# A nanobody against sulfite reductase subunit gamma

The gamma subunit of a bacterial dissimilatory sulfite reductase poses a mixed chemical problem. At this site, hydrophobic side chains from a helix and nearby strands lie beside exposed backbone and charges of both signs. A binder has to cover the greasy part without burying polar groups unpaired.

Every structure here, and every gain, loss or tie, was computed rather than measured.

Target sequence: MAQLEVEGKVFEVDGDGFLTDPAVWNDDVAKLFAKYDGIEDLSEKHWAVVRIIRKNFEEKGNAPMIRTICQETGLKLREIYELFPLGPARGACRVAGLPKPDGCV

Starting nanobody: QVQLVESGGGLVQTGGSLRLSCAASGRIDSRYLMGWFRQAPGKEREFVSSILWNIDFRFYANSVKGRFTISRDNAKNTVYLQMNSLKAEDTAVYYCAAGYREIWSFDPESEYLYWGQGTQVTVSS

Folding the sequences together gives this model.
């Protein structure tokens, strides 16, 4: 585990940069983590993906399958990668403040 | 190609402070993650701290949090490590390293492409 400091705020993260305590997450935290991935502004499409991931995590305790994200947003897998260049697991799930997902999403 | 040169090492007493510098050649890609590693005699090299070149995301190993501060000066192509409240266990050769910021895995040394020659820090009682 390591400490991340950004904009005067401090977060505990694992070795891959995922929040260790998902309860500290909010929209401002999402914006900060998105900046690391080069996402300067989260669009409505970005938020649609993040909201589905957070809802699934809050209801089921894990990340949703990529098929679920695509079905619920109407986005194709390629469009998910255009929005989150690091992909659904290392990109979108990290921005959504999840702990590191087990395996591929 | 990036070349990294560390400086600022030396002998210091327990509780003291040192500031390390890492000067880089040429322009640093905005996507670089710049970091510090250290290796004590007979031990494996370990992560200390890192910073993104274009935004102030700073990472610290738990062993140094609250005591060490990483910073950068883009105009001088330099990264600094301010080391306070030094302990005998901080004695090591300190290496500057650089890699691309797409790598969230900031602590495995395998993710860093360029390395300096190292600077010795010795903390004595």
């Amino acid at each position: 585990m390591a400490q991340l400091e950004v904009e005067g705020k401090v977060f505990e993260v694992d070795g891959d940069g995922f929040l260790t305590d998902p309860a500290v997450w909010n929209d401002d935290v999402a914006k900060l983590f998105a900046k690391y991935d080069g996402i300067e502004d989260l669009s409505e499409k970005h938020w649609a993906v993040v909201r589905i991931i957070r809802k699934n995590f809050e209801e089921k305790g894990n990340a949703p399958m990529i098929r679920t994200i695509c079905q619920e947003t109407g986005l194709k897998l390629r469009e998910i990668y255009e929005l989150f260049p690091l992909g659904p697991a290392r990109g979108a799930c990290r921005v959504a403040g999840l702990p590191k997902p087990d395996g591929c999403v | 190609q990036v070349q990294l040169v560390e400086s600022g090492g030396g002998l210091v007493q327990t509780g003291g402070s040192l500031r390390l510098s890492c000067a880089a050649s040429g322009r640093i890609d905005s996507r670089y993650l710049m970091g510090w590693f250290r290796q004590a005699p007979g031990k494996e090299r370990e992560f200390v701290s890192s910073i993104l070149w274009n935004i102030d995301f700073r990472f610290y190993a738990n062993s140094v949090k609250g005591r060490f501060t990483i910073s950068r000066d883009n105009a001088k192509n330099t990264v600094y490590l301010q080391m306070n409240s030094l302990k005998a266990e901080d004695t090591a050769v300190y290496y500057c390293a650089a890699g691309y910021r797409e790598i969230w895995s900031f602590d495995p040394e395998s993710e860093y492409l360029y390395w300096g020659q190292g600077t010795q820090v010795t903390v004595s009682s």

Residues are numbered sequentially along each chain, not by an antibody scheme. Swaps were always made in the binder, and each mutant was built on and compared with the incumbent, the best design up to that point.

At the start, the binder's CDR2 paired its backbone with a target strand and laid Leu52, Phe57 and Phe59 against the target's helical Tyr36. CDR3 reached that tyrosine with Ile103 and Trp104.

## Arg101 to Lys

Predicted binding after Arg101 to Lys was stronger, and the swap was kept. In CDR3, the arginine had only grazed target Tyr36. The lysine rested against it and made hydrogen bonds, including to its backbone. The slimmer side chain probably fitted there more easily.

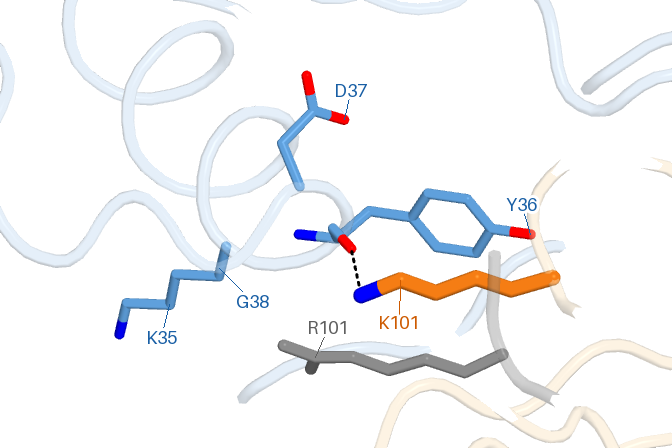
Arg101 to Lys near target Tyr36 and Asp37, with the old side chain gray, the new one orange and target residues blue. Here and below, any dashes link polar atoms that lie close in one sampled model; the text follows the consensus of the predictions, so the two can differ.

## Asn54 to Thr, Ile55 to Leu, Arg58 to Lys and Ile103 to Asp

These four swaps together enhanced computed binding, and all were carried forward. Ile103 had no lasting contact in the incumbent, whereas Asp103 formed salt bridges with target Arg90 and Arg94. Lys58 kept the backbone pairing with target Glu5 and also leaned on that residue. Leu55 loosened the contact with target Lys35, and position 54 stayed clear of the target. The charge pairing was a plausible cause, but no swap was isolated.

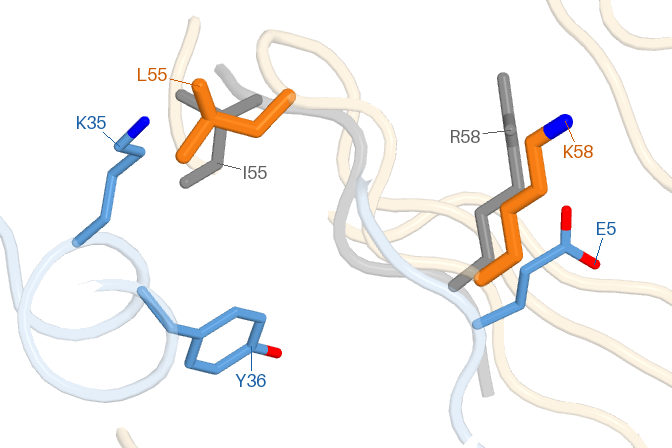
Arg58 to Lys and Ile55 to Leu, with target Glu5, Lys35 and Tyr36.

## Phe57 to Trp, Phe59 to Leu, Asp103 to Thr and Ser105 to Arg

This mutant was expected to bind far more weakly. Trp57 kept the old hydrophobic partners and added target Phe33, but Leu59 lost target Tyr36 and Thr103 gave up the salt bridges. Arg105 paired with target Asp16 while bringing positive charge near target Arg90. Any of these could have contributed.

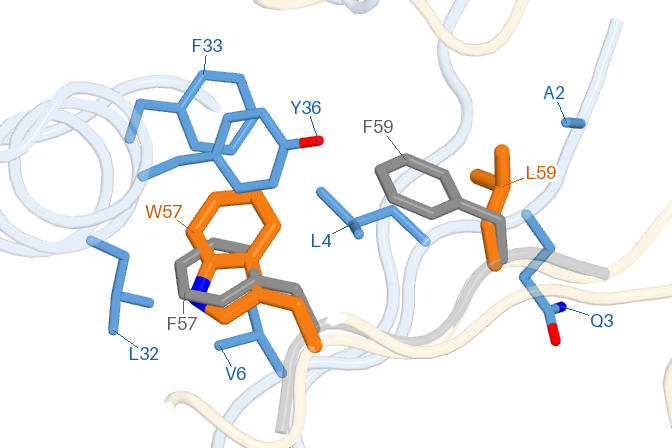
Phe57 to Trp and Phe59 to Leu, with target Leu4, Val6, Leu32, Phe33 and Tyr36.

## Trp104 to Arg

Weaker binding was computed for Trp104 to Arg. The tryptophan had lain against target Leu4, Gly17, Phe33, Tyr36 and Arg94 and hydrogen-bonded to Asp37. Of these, arginine kept only Tyr36, adding hydrogen bonds there and a contact with target Leu86. Binder Asp103 also lost target Arg94. A flexible cation seemed a poor replacement for the broad ring.

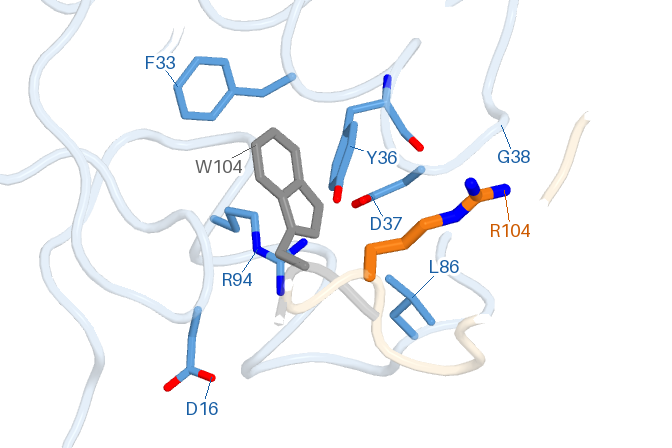
Trp104 to Arg, with target Phe33, Tyr36, Asp37, Leu86 and Arg94.

## Phe57 to Ile

For Phe57 to Ile, the predicted verdict was strongly destabilizing. The CDR2 ring had spanned target Leu4, Val6, Leu32 and Tyr36, while isoleucine reached only Val6 and Tyr36. The bridge from binder Asp103 to target Arg94 also went. Hydrophobicity alone was apparently not enough to fill this patch between strand and helix.

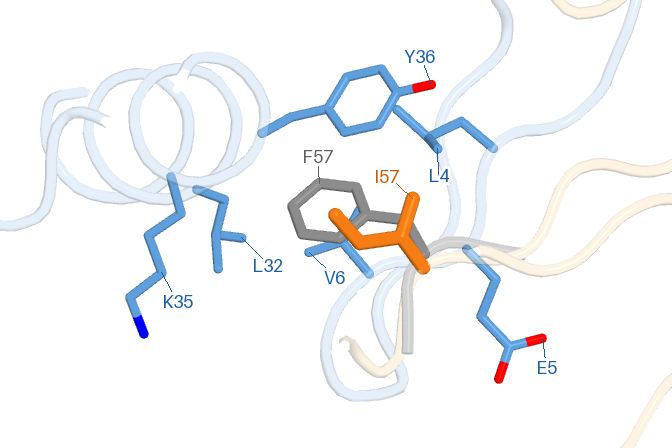
Phe57 to Ile, with target Leu4, Val6, Leu32 and Tyr36.

## Trp104 to Gln

With Trp104 to Gln, binding was expected to decrease relative to the incumbent. Glutamine preserved the hydrogen bond to target Asp37 and added one to the backbone of target Arg90, but left target Leu4, Gly17 and Phe33. Binder Asp103 again lost target Arg94. Polar contacts seemingly could not repay the lost hydrophobic burial.

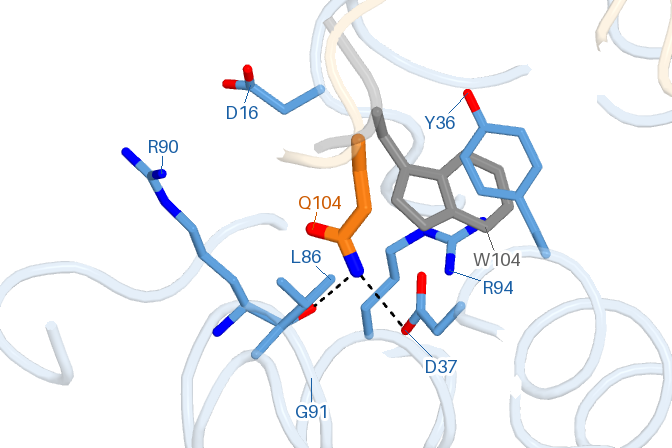
Trp104 to Gln, with target Tyr36, Asp37, Leu86, Arg90 and Arg94.

## Leu55 to Tyr and Phe57 to Ile

Modelled binding after these two swaps was much weaker. Tyr55 found a hydrogen bond to target Glu40, where leucine had only brushed target Lys35. Ile57 again missed target Leu4 and Leu32. Since Ile57 alone had caused a large drop, it probably explained this one too.

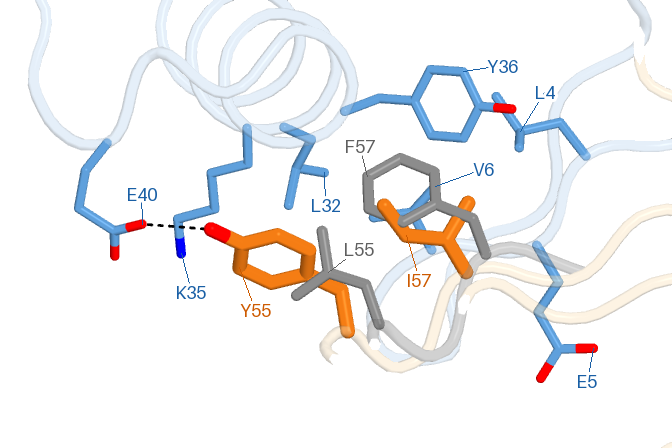
Phe57 to Ile and Leu55 to Tyr, with target Leu4, Val6, Leu32, Tyr36 and Glu40.

## Phe59 to Arg and Trp104 to Asp

Together these swaps greatly diminished predicted binding. No reliable pose emerged, so the new contacts were unknown. Both rings had touched target Leu4 and Tyr36, and putting charges on that hydrophobic surface was likely costly.

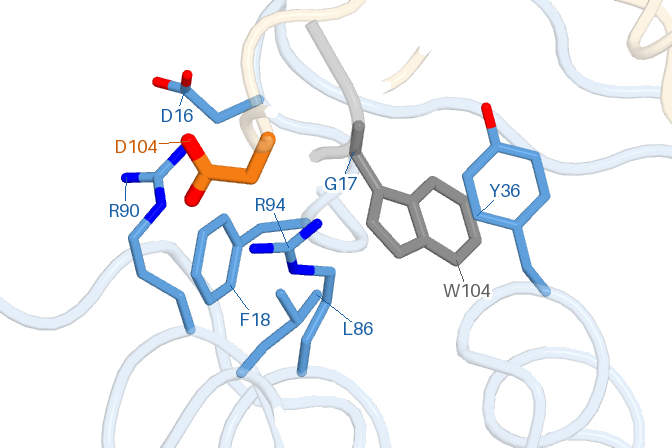
Trp104 to Asp, laid onto the incumbent's pose, with target Asp16, Tyr36, Arg90 and Arg94.

## Leu52 to Phe, Phe57 to Leu, Lys58 to Asn and Asp107 to Leu

The expectation for this mutant was a severe weakening of binding. It could not be placed on the target with confidence. Leu52 and Phe57 had both met target Tyr36, Lys58 had paired with target Glu5, and Asp107 had been peripheral. Reshaping the hydrophobic cluster was one possible cause.

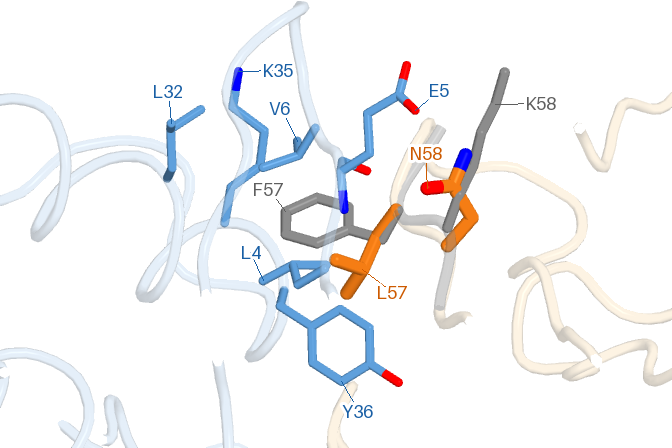
Phe57 to Leu and Lys58 to Asn, laid onto the incumbent's pose, with target Leu4, Glu5, Val6 and Tyr36.

## Lys58 to Asn, Phe59 to Tyr, Asp103 to Tyr and Ser105 to Glu

The computation gave far weaker binding for these swaps, again without a trustworthy pose. They removed the carboxylate that had paired with target Arg90 and Arg94, and added a hydroxyl to a ring that had lain on target Leu4 and Tyr36. The blame could not be apportioned.

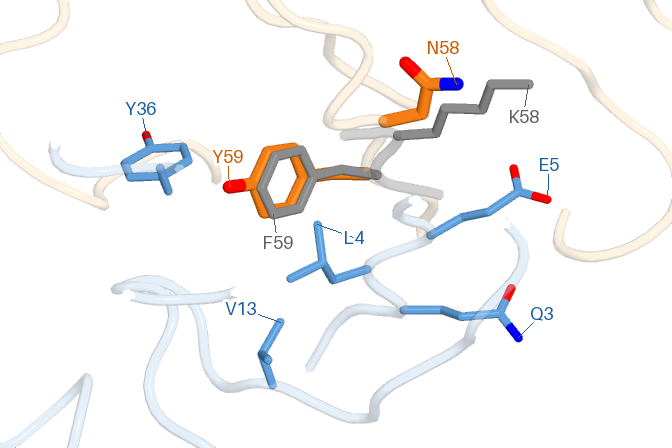
Phe59 to Tyr and Lys58 to Asn, with target Gln3, Leu4, Glu5 and Tyr36.

## Leu55 to Gln and Phe59 to Leu

This pair was predicted to be heavily destabilizing. Gln55 made only glancing contacts, much as leucine had. Leu59 held target Leu4 but lost Tyr36, and binder Lys101 lost its hydrogen bond to that tyrosine's backbone. The shorter reach at 59 was the likelier cause, although it was never tested alone.

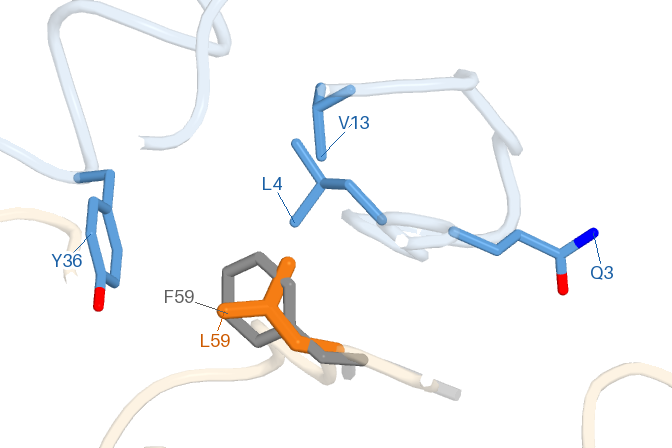
Phe59 to Leu, with target Gln3, Leu4, Val13 and Tyr36.

## Asp56 to Thr

After Asp56 to Thr, binding was expected to stay about level, and the incumbent stood. Both side chains merely skimmed target Glu5, Val6 and Glu7, which probably explained why removing the charge mattered little.

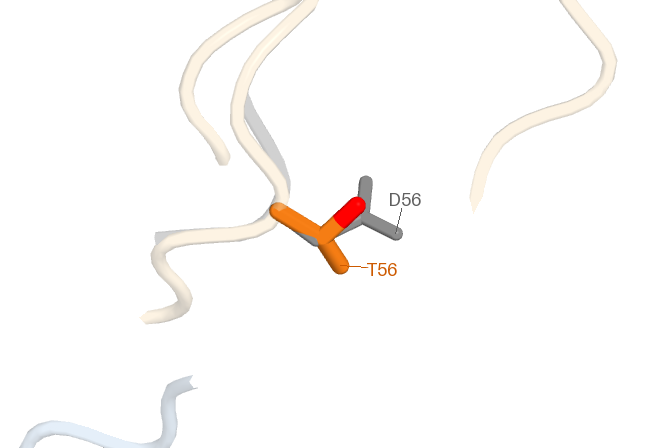
Asp56 to Thr, with no target residue close enough to be drawn.

## Leu52 to Pro and Trp104 to Arg

Predicted binding after these swaps was about the same, and neither was adopted. Pro52 kept the contact with target Tyr36, which binder Leu55 now joined. Arg104 formed a salt bridge with target Asp37 but sat near the like charge of target Arg94, and binder Lys65 and Asp103 each lost a salt bridge. Because Arg104 alone had been unfavorable, the proline may have offset its cost.

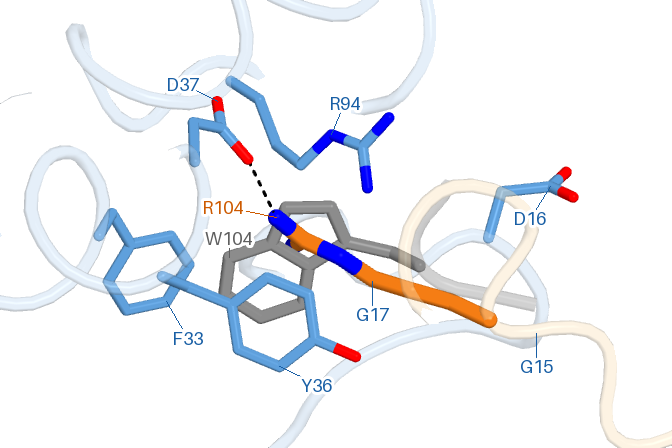
Trp104 to Arg, with target Asp16, Phe33, Tyr36, Asp37 and Arg94.

## Lys58 to Arg, Ser105 to Gly, Phe106 to Tyr and Asp107 to Phe

This set left computed binding essentially unaffected and was not kept. Arg58 retained the backbone pairing, and Gly105 stayed marginal. Tyr106 still covered target Ala2 and Val13, trading the Gly15 contact for a hydrogen bond to the backbone of target Asp14. Phe107 settled against target Ala2 and Gly15. This edge seemed tolerant, though opposing effects could have cancelled.

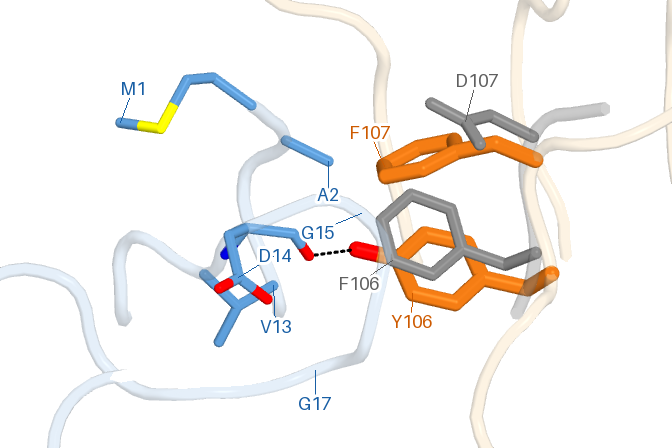
Phe106 to Tyr and Asp107 to Phe, with target Ala2, Val13, Asp14 and Gly15.

## Leu52 to Phe

Leu52 to Phe was expected to weaken binding sharply. The ring still touched target Tyr36, but binder Lys101 lost its hydrogen bond to that residue's backbone, and binder Asp103 lost target Arg94. The extra bulk in CDR2 may have disturbed the seating of CDR3.

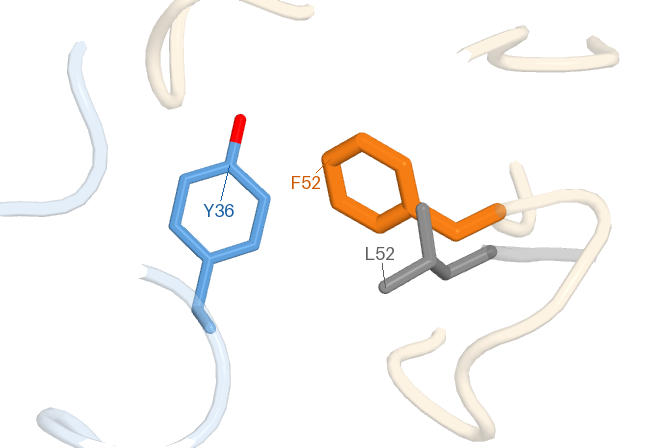
Leu52 to Phe beside target Tyr36.

## Leu52 to Pro and Glu102 to Asp

Tighter binding was computed for this pair, and both swaps were kept. Pro52 stayed on target Tyr36 and binder Leu55 again closed in. Asp102 gave up a faint contact with target Leu86, while binder Asp103 now lay against target Leu86 and Arg90. A compact proline may have let the loops settle closer, although the swaps were not separated.

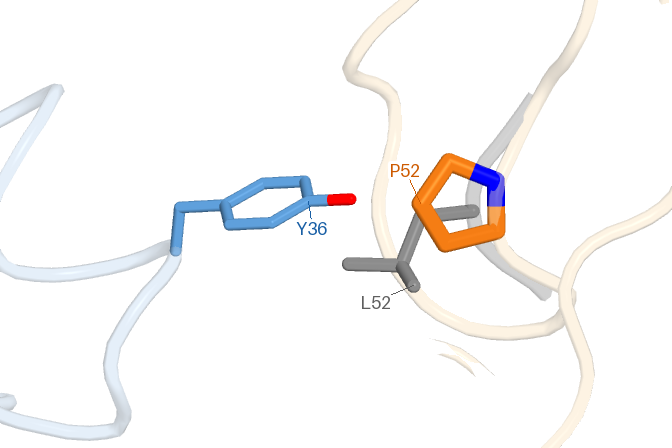
Leu52 to Pro beside target Tyr36.

## The resulting design

That last mutant was the best overall, with a confidently modelled interface and far stronger predicted binding than the start. It carried Pro52, Thr54, Leu55, Lys58, Lys101, Asp102 and Asp103.

Final sequence: QVQLVESGGGLVQTGGSLRLSCAASGRIDSRYLMGWFRQAPGKEREFVSSIPWTLDFKFYANSVKGRFTISRDNAKNTVYLQMNSLKAEDTAVYYCAAGYKDDWSFDPESEYLYWGQGTQVTVSS

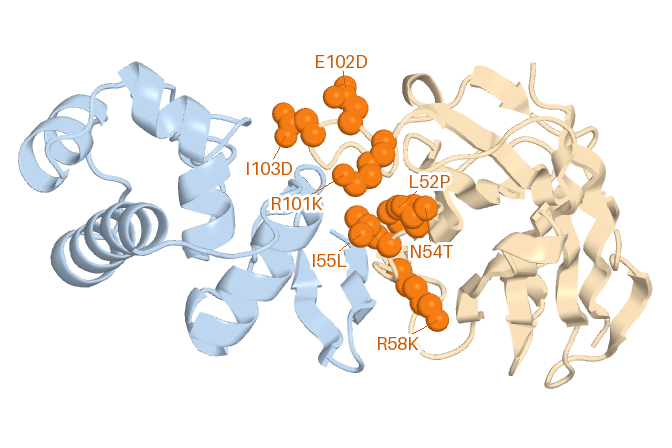
The final complex, with the target pale blue, the binder pale orange and side chains that differ from the start as orange spheres.

## What this target wants

The predictions favored surrounding target Tyr36 and its hydrophobic neighbors with Phe57, Phe59 and Trp104, with a compact residue at binder position 52 and lysine at 101. Single swaps supported Phe57, Trp104 and Lys101 directly, whereas the case for Phe59 and Pro52 rested on combinations.

Around that core, the preferred models paired the backbone of binder positions 58 and 60 with target Glu5 and Gln3. They also set binder Lys65 against target Glu12, Asp103 against target Arg90 and Arg94, and an aromatic ring at 106 over target Ala2 and Val13.

The predictions argued against bulk at 52, aliphatic replacements at 57 or 59, and polar replacements at 104, even when these brought new hydrogen bonds. Binder position 56, and probably 105 to 107, left more room for variation.